We start with an 81-residue helical minibinder lying against its target, 7,8-dihydroneopterin aldolase from Negativicoccus succinicivorans. Every structure and binding outcome here comes from computation rather than experiment.

The target: MDQIEMKGIAAFGYHGVLPQERELGQRFYADITLETDMTAIGRSDEIADGVNYAEVYQTAQKILMGAPVNTLEALVTNINAAILRAYPLVSAVTTTVYKPSAPVPGPLTHVAVTRREER

The starting design: GLREHLERLARESAERAEELKAYSNQQLRELFTYAGGQIELVTREFNASNDPGDRREFAELIDMLKAEQVIVRELLAARGQ

Predicted structure:
């Protein structure tokens, strides 16, 4: 399936279960892959015949900056749902959200959750 | 500019200090530790970035987190902690 990749979408948000996460926030990152048939836009060269990935970027960033949720799973689910609802030409979407961690003390550099959803 | 940024931080810090007076010592220590970890992470992102806009955003985040730590340290000191 033809794909559009958008990597490194960054936003400041207040998602998480810890009080300090909710109060001080943190930077979240997202990678998004859109599966979409590019035949029409590839022939016509008209932006309206495909998925406007600048708008998809804004949709994702708005959710990352928006109302706090408790889990990364809810974040990726909300982003995927918003994209599928707004962009009928997207047949499947895969979102990964990264929650960075301090590298000290511990072996974990970040937590990331990936979810793919089909139309 | 920088002058407007510093004035905003001072206003926000005074408001934050009032909010934090209601927090327990344990809650204040948790905020301090969290802010320290975030400063470390954002400092590395700052050092790794060549984009002027990103670097400016990272510097503002670091300032905000450092201001939080100053407030917490002062409140704990006033409580004999």
């Amino acid at each position: 399936m033809d794909q559009i990749e958008m990597k490194g979408i960054a936003a400041f948000g207040y998602h998480g279960v810890l009080p300090q996460e909710r109060e001080l926030g943190q930077r979240f990152y997202a990678d998004i892959t859109l599966e979409t048939d590019m035949t029409a836009i590839g022939r016509s060269d008209e932006i309206a015949d495909g998925v406007n990935y600048a708008e998809v970027y804004q949709t994702a960033q708005k959710i990352l900056m928006g109302a706090p949720v408790n889990t990364l799973e809810a974040l990726v689910t909300n982003i995927n749902a918003a994209i599928l609802r707004a962009y009928p030409l997207v047949s499947a979407v895969t979102t990964t959200v990264y929650k960075p961690s301090a590298p000290v003390p511990g072996p974990l550099t970040h937590v990331a959750v990936t979810r793919r959803e089909e139309r | 500019g920088l002058r407007e940024h510093l004035e905003r931080l001072a206003r926000e810090s005074a408001e934050r200090a009032e909010e934090l007076k209601a927090y327990s010592n344990q809650q204040l220590r948790e905020l301090f530790t969290y802010a320290g970890g975030q400063i470390e992470l954002v400092t590395r992102e700052f050092n790794a970035s060549n984009d002027p806009g990103d670097r400016r955003e990272f510097a503002e985040l670091i300032d905000m987190l450092k201001a939080e730590q100053v407030i917490v340290r002062e409140l704990l000191a006033a409580r004999g902690q």

At one end of the interface, binder R16 and Y23 meet target E23, while binder L31, Y34 and E68 gather around target L24. At the other, binder E45, E57, F58 and L61 surround R27 on a target strand.

## Candidate 1

Should we change R to M at position 44 and E to L at position 45, predicted recognition deteriorates sharply. On helix 2, R44 rests on target P103, while E45 pairs with target R27 and hydrogen-bonds to target Y29. The candidate has no reliable pose. Losing the acid may explain this, but the edits are not separated.

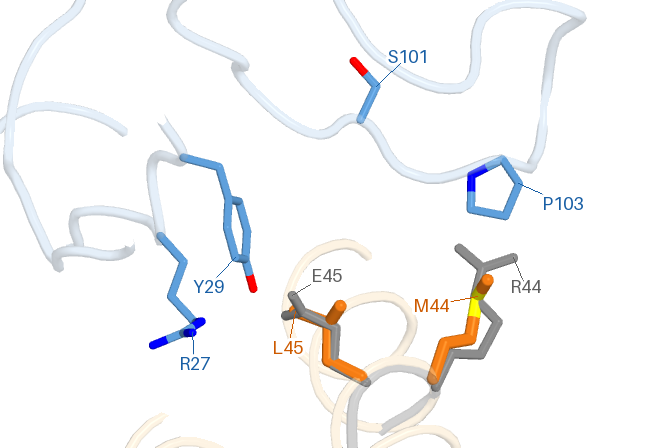
R to M at position 44 and E to L at position 45, overlaid on the earlier pose, with old side chains gray, new ones orange, and target R27, Y29, S101 and P103 blue. These views use one predicted model apiece and draw its polar contacts as dashes; the discussion ignores those that don't recur across predictions.

## Candidate 2

Here we examine L to A at position 61, and predicted binding is diminished. This helix 3 leucine touches target F12 and R27. Alanine keeps neither contact, probably because it is too short.

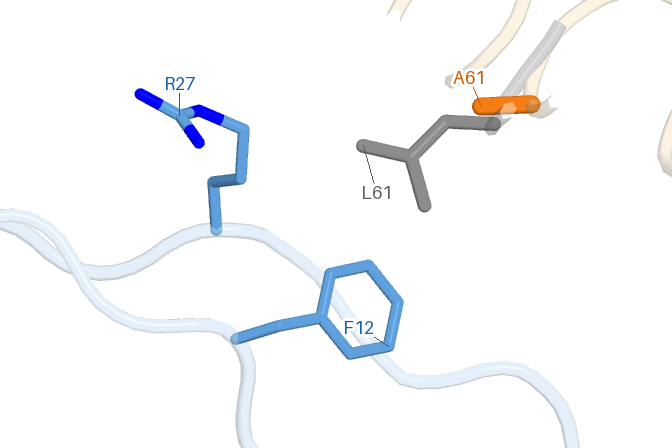
L to A at position 61, beside target F12 and R27.

## Candidate 3

For predicted binding, E to R at position 19 with Y to H at position 34 is beneficial. Position 19, on helix 1, makes no lasting contact either way. On helix 2, histidine keeps the hydrogen bond to target G25's backbone and trades target E21 for Q26. Nearby, binder Q38 gains hydrogen bonds to target S101 and the R27 backbone. The smaller ring may let the helix settle, though neither edit can take sole credit. Both carry forward in the incumbent, our best design so far.

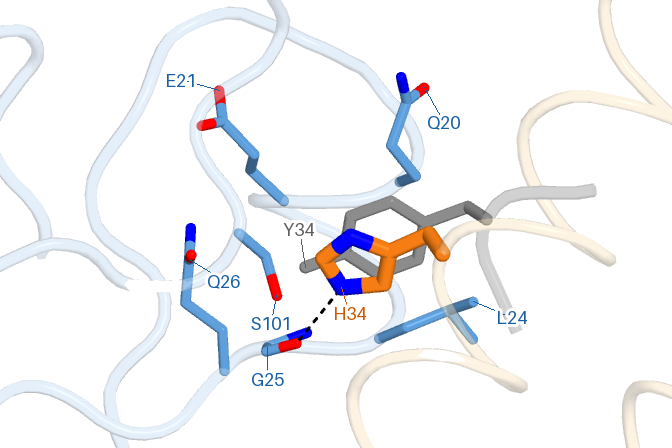
Y to H at position 34, near target E21, G25 and Q26.

## Candidate 4

L to E at position 61: a large predicted impairment. Leucine lies against target F12, and with glutamate no dependable pose emerges. A charge presumably suits that aromatic neighbor poorly.

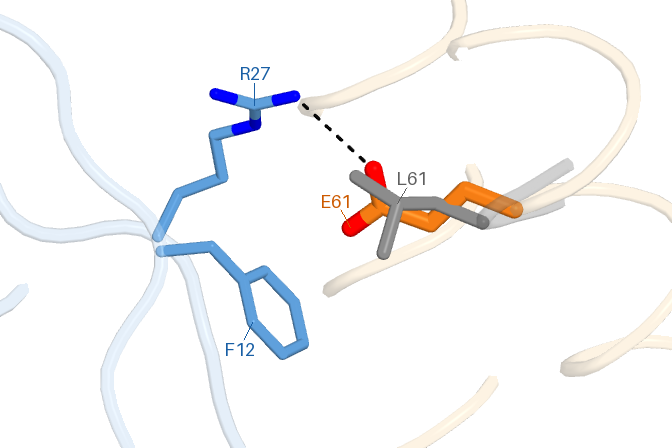
L to E at position 61, beside target F12 and R27.

## Candidate 5

Changing Y to K at position 23 and E to R at position 45 badly hurts modelled binding. In the incumbent, the loop residue Y23 hydrogen-bonds to target E23, and E45 engages target R27 and Y29. Placement now becomes uncertain. Repulsion between the arginines is plausible, although the loop edit may contribute.

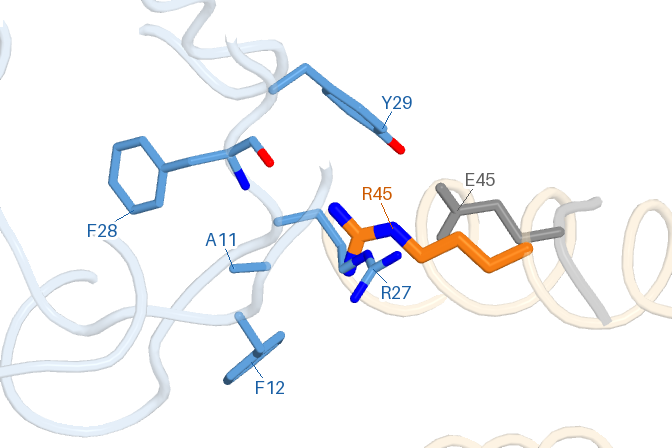
E to R at position 45, overlaid on the earlier pose by target R27 and Y29.

## Candidate 6

When introduced together, H to Y at position 34 and Q to R at position 38 greatly impair predicted binding. The binder shifts. Tyrosine reaches target L18 and E21 but lacks histidine's bond to the target G25 backbone. Arginine takes up that bond, while glutamine's bond to the target R27 backbone disappears. The bulkier pair may fit poorly here.

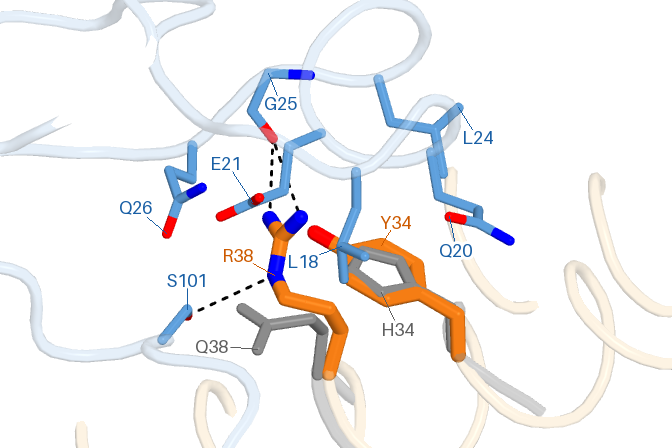
H to Y at position 34 and Q to R at position 38, near target G25 and S101, with the old binder overlaid on the new pose.

## Candidate 7

Should we change L to Q at position 41, recognition is expected to deteriorate. This helix 2 leucine touches target R27, Y29 and P100. Glutamine keeps the first and hydrogen-bonds to the second, apparently too little to repay the lost packing.

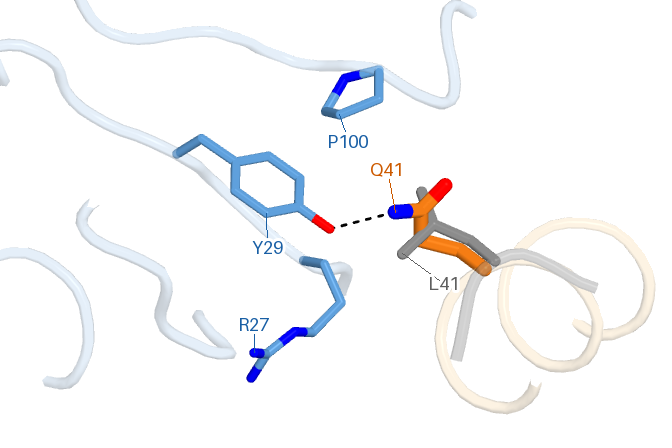
L to Q at position 41, among target R27, Y29 and P100.

## Candidate 8

Here we examine L to F at position 41, and computed binding is greatly diminished. No convincing pose remains. The rigid ring may be too large for leucine's place among target R27, Y29 and P100.

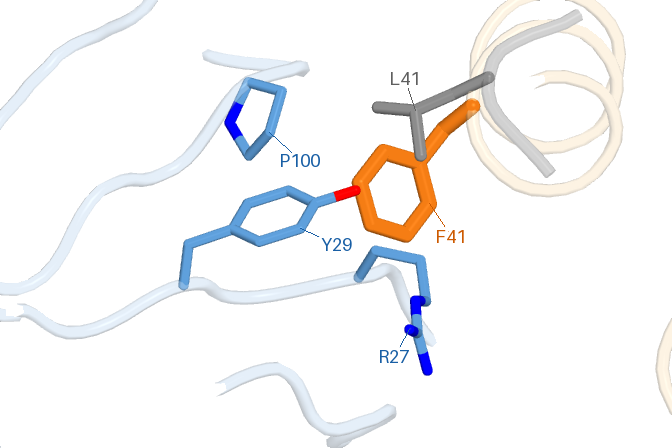
L to F at position 41, overlaid on the earlier pose by target R27, Y29 and P100.

## Candidate 9

For predicted binding, Q to H at position 38 is severely detrimental. Glutamine links target S101 and the R27 backbone, whereas the histidine version cannot be placed reliably. A ring probably cannot reproduce the flexible amide's hydrogen-bond geometry.

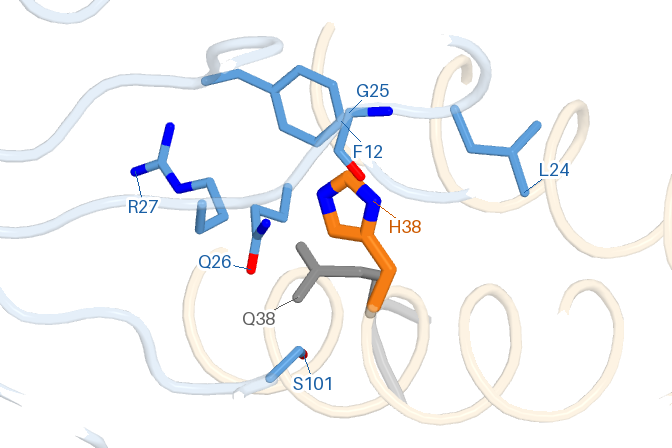
Q to H at position 38, overlaid on the earlier pose by target Q26, R27 and S101.

## Candidate 10

L to W at position 31 with L to R at position 41: a predicted impairment. On helix 2, tryptophan adds target P19 and E23 to leucine's contacts, and arginine keeps its predecessor's neighbors. However, binder R16 and Y23 lose their polar links to target E23. The large ring may disturb them, but its effect is not isolated.

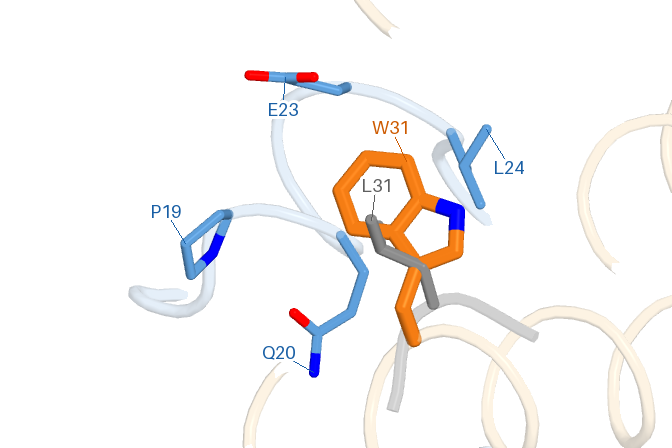
L to W at position 31, near target P19, Q20, E23 and L24.

## Candidate 11

Changing E to H at position 30 and L to Y at position 61 badly hurts computed binding. Binder E30 only grazes target Q20, while L61 sits against target F12. With no trustworthy new pose, crowding by tyrosine is only a guess.

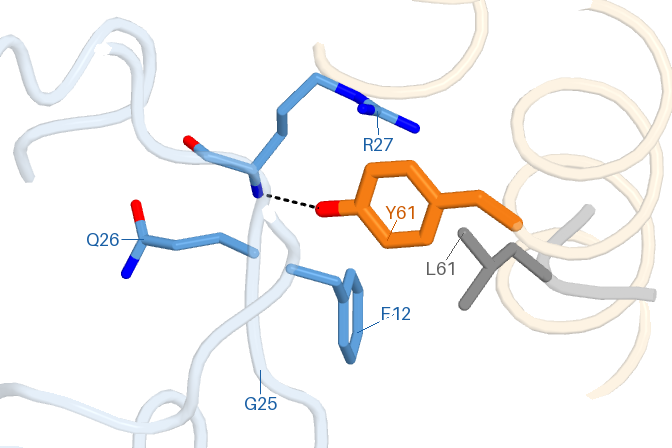
L to Y at position 61, beside target F12 and R27.

## Candidate 12

When introduced together, E to D at position 45 and E to M at position 68 greatly impair predicted binding. The pose becomes uncertain. Aspartate keeps the charge but may fall short of target R27 and Y29. Methionine replaces a helix 3 contact with target L24 and could share the blame.

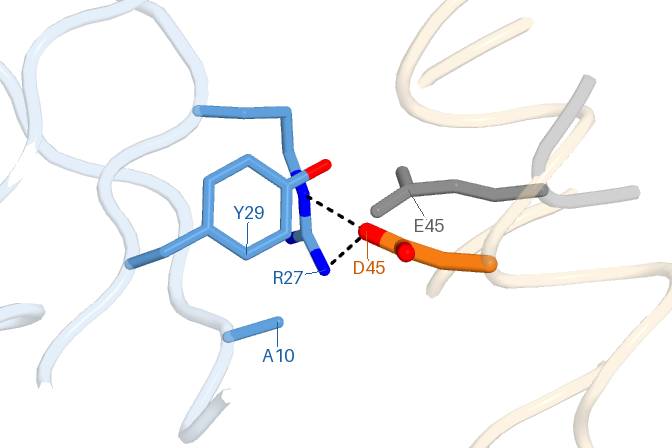
E to D at position 45, near target A10, R27 and Y29.

## Candidate 13

Should we change H to F at position 34, modelled recognition deteriorates sharply. Phenylalanine still touches target Q20, L24 and Q26, and adds E21, but cannot hydrogen-bond to the G25 backbone. Histidine and tyrosine both can, suggesting that a polar group matters here.

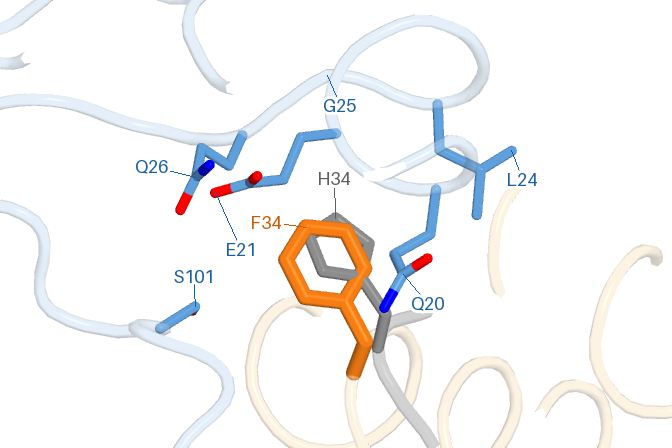
H to F at position 34, near target Q20, L24, G25 and Q26.

## Candidate 14

Here we examine E to S at position 68, and predicted binding is enhanced. Both residues touch target L24. Elsewhere, binder R16 gains packing against target E23 and L24 and a bond to the E23 backbone, while binder Y23 loses its hydrogen bond. A small, neutral residue may give the arginine room. S68 joins the incumbent.

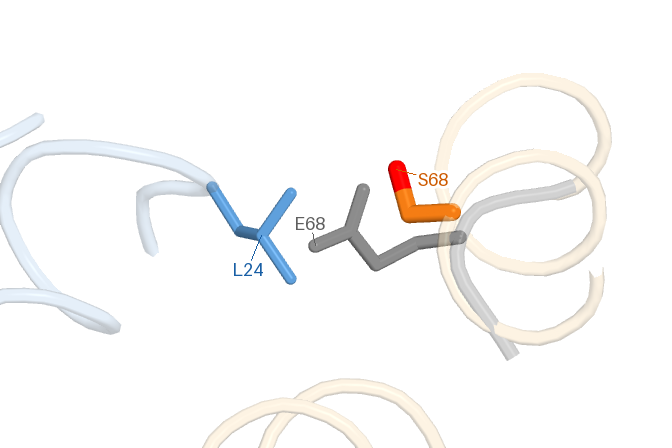
E to S at position 68, beside target L24.

## Candidate 15

For predicted binding, S to T at position 68 is detrimental. Threonine adds a methyl group and still touches target L24, so the contacts leave this unexplained. Its branching may suit the helix less well.

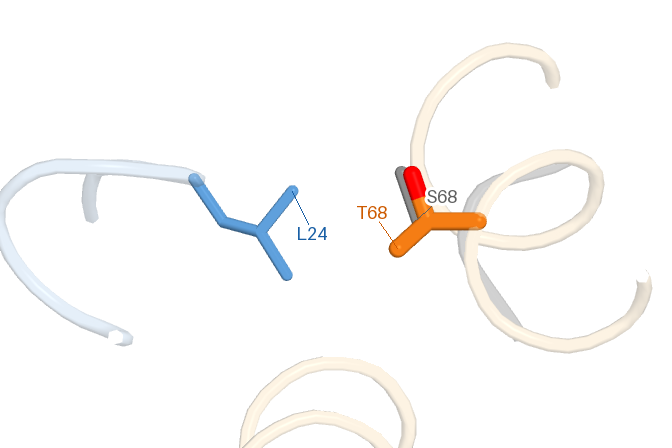
S to T at position 68, beside target L24.

## Candidate 16

L to Y at position 31: a large predicted impairment. Tyrosine retains target Q20, E23 and L24 and adds a hydrogen bond to E23. Yet binder R16 and L20 lose their packing against that glutamate, and R16 its backbone bond. As with tryptophan, a large ring seems to gain contact at its neighbors' expense.

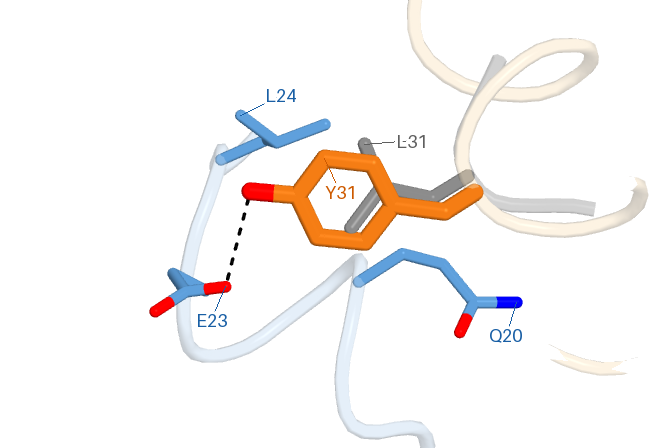
L to Y at position 31, near target Q20, E23 and L24.

## Candidate 17

Changing L to N at position 41 helps modelled binding. Leucine rests on target R27 and P100, whereas asparagine only brushes target P100, S101 and T109. Binder Q38 takes over the target G25 backbone bond from H34, and binder Y23 bonds to target P19's backbone. Since glutamine fares worse than leucine, polarity alone is an unlikely explanation; the shorter amide may let the binder reseat. N41 joins the incumbent.

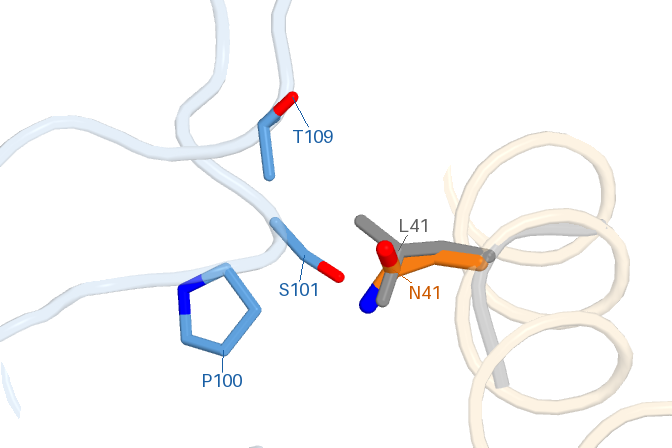
L to N at position 41, near target P100, S101 and T109, with the old binder overlaid on the new pose.

## Candidate 18

When introduced into this binder, R to A at position 16 greatly impairs predicted binding. From helix 1, arginine holds target E23 by both charge and backbone, and leans on target L24. Alanine merely grazes the glutamate, and new contacts elsewhere apparently cannot compensate.

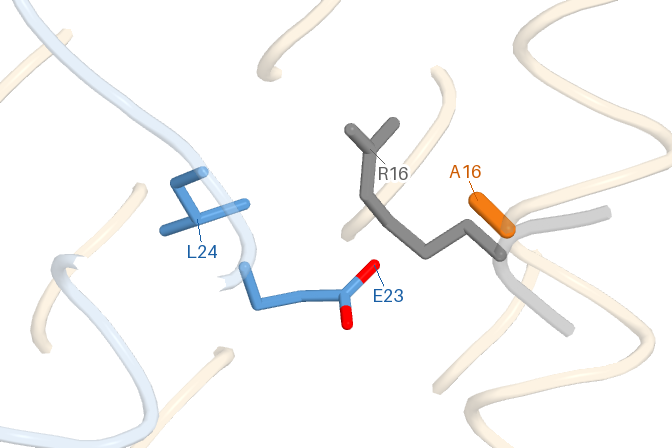
R to A at position 16, beside target E23 and L24.

## Candidate 19

Should we change Y to W at position 23 and N to L at position 41, predicted recognition continues about unaltered. Tryptophan spreads over target P19, Q20 and E23 without tyrosine's backbone bond, and leucine regains target R27 and P100. Given the earlier preference for asparagine, tryptophan may be offsetting a loss. The incumbent stays.

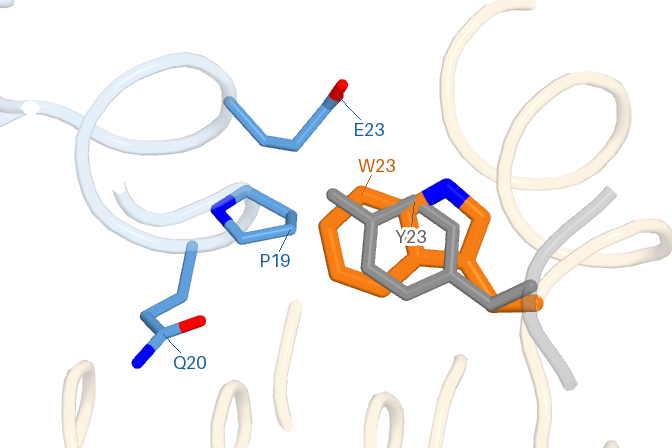
Y to W at position 23, near target P19, Q20 and E23.

## What the target wants

The best design is candidate 17, carrying R19, H34, N41 and S68. It has a confidently modelled interface and is predicted to bind far better than the start.

Its sequence: GLREHLERLARESAERAERLKAYSNQQLRELFTHAGGQIENVTREFNASNDPGDRREFAELIDMLKASQVIVRELLAARGQ

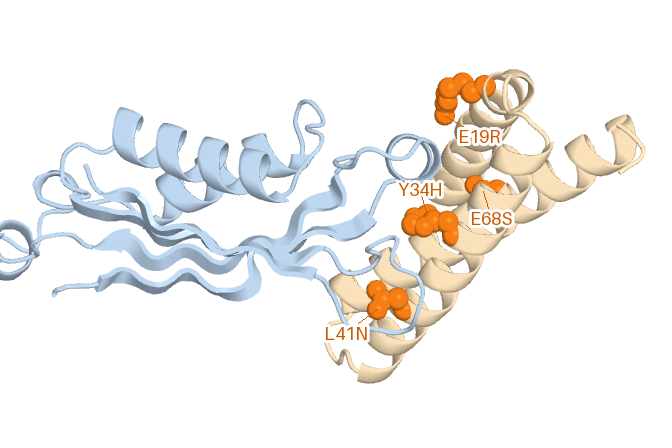
The final complex, with the target pale blue, the binder pale orange and side chains that differ from the start as orange spheres.

Around target E23 and L24, the predictions favor arginine at binder position 16, leucine at 31 and a small serine at 68. Binder R19 also ends up paired with target E23, though it is never tested alone. In the middle, they favor histidine at 34, glutamine at 38 and a short amide at 41, facing the target's stretch from Q20 to G25 and its P100 loop. Along the target strands, they favor glutamate at 45 against Y29 and leucine at 61 against F12, with binder D54, E57 and F58 around target R27.

They disfavor large rings at 31 and 41, a nonpolar ring at 34, truncation at 16 or 61, and an acid at 61. Every candidate that replaces binder Q38 or E45 also fares far worse, although E45 only ever changes alongside another residue.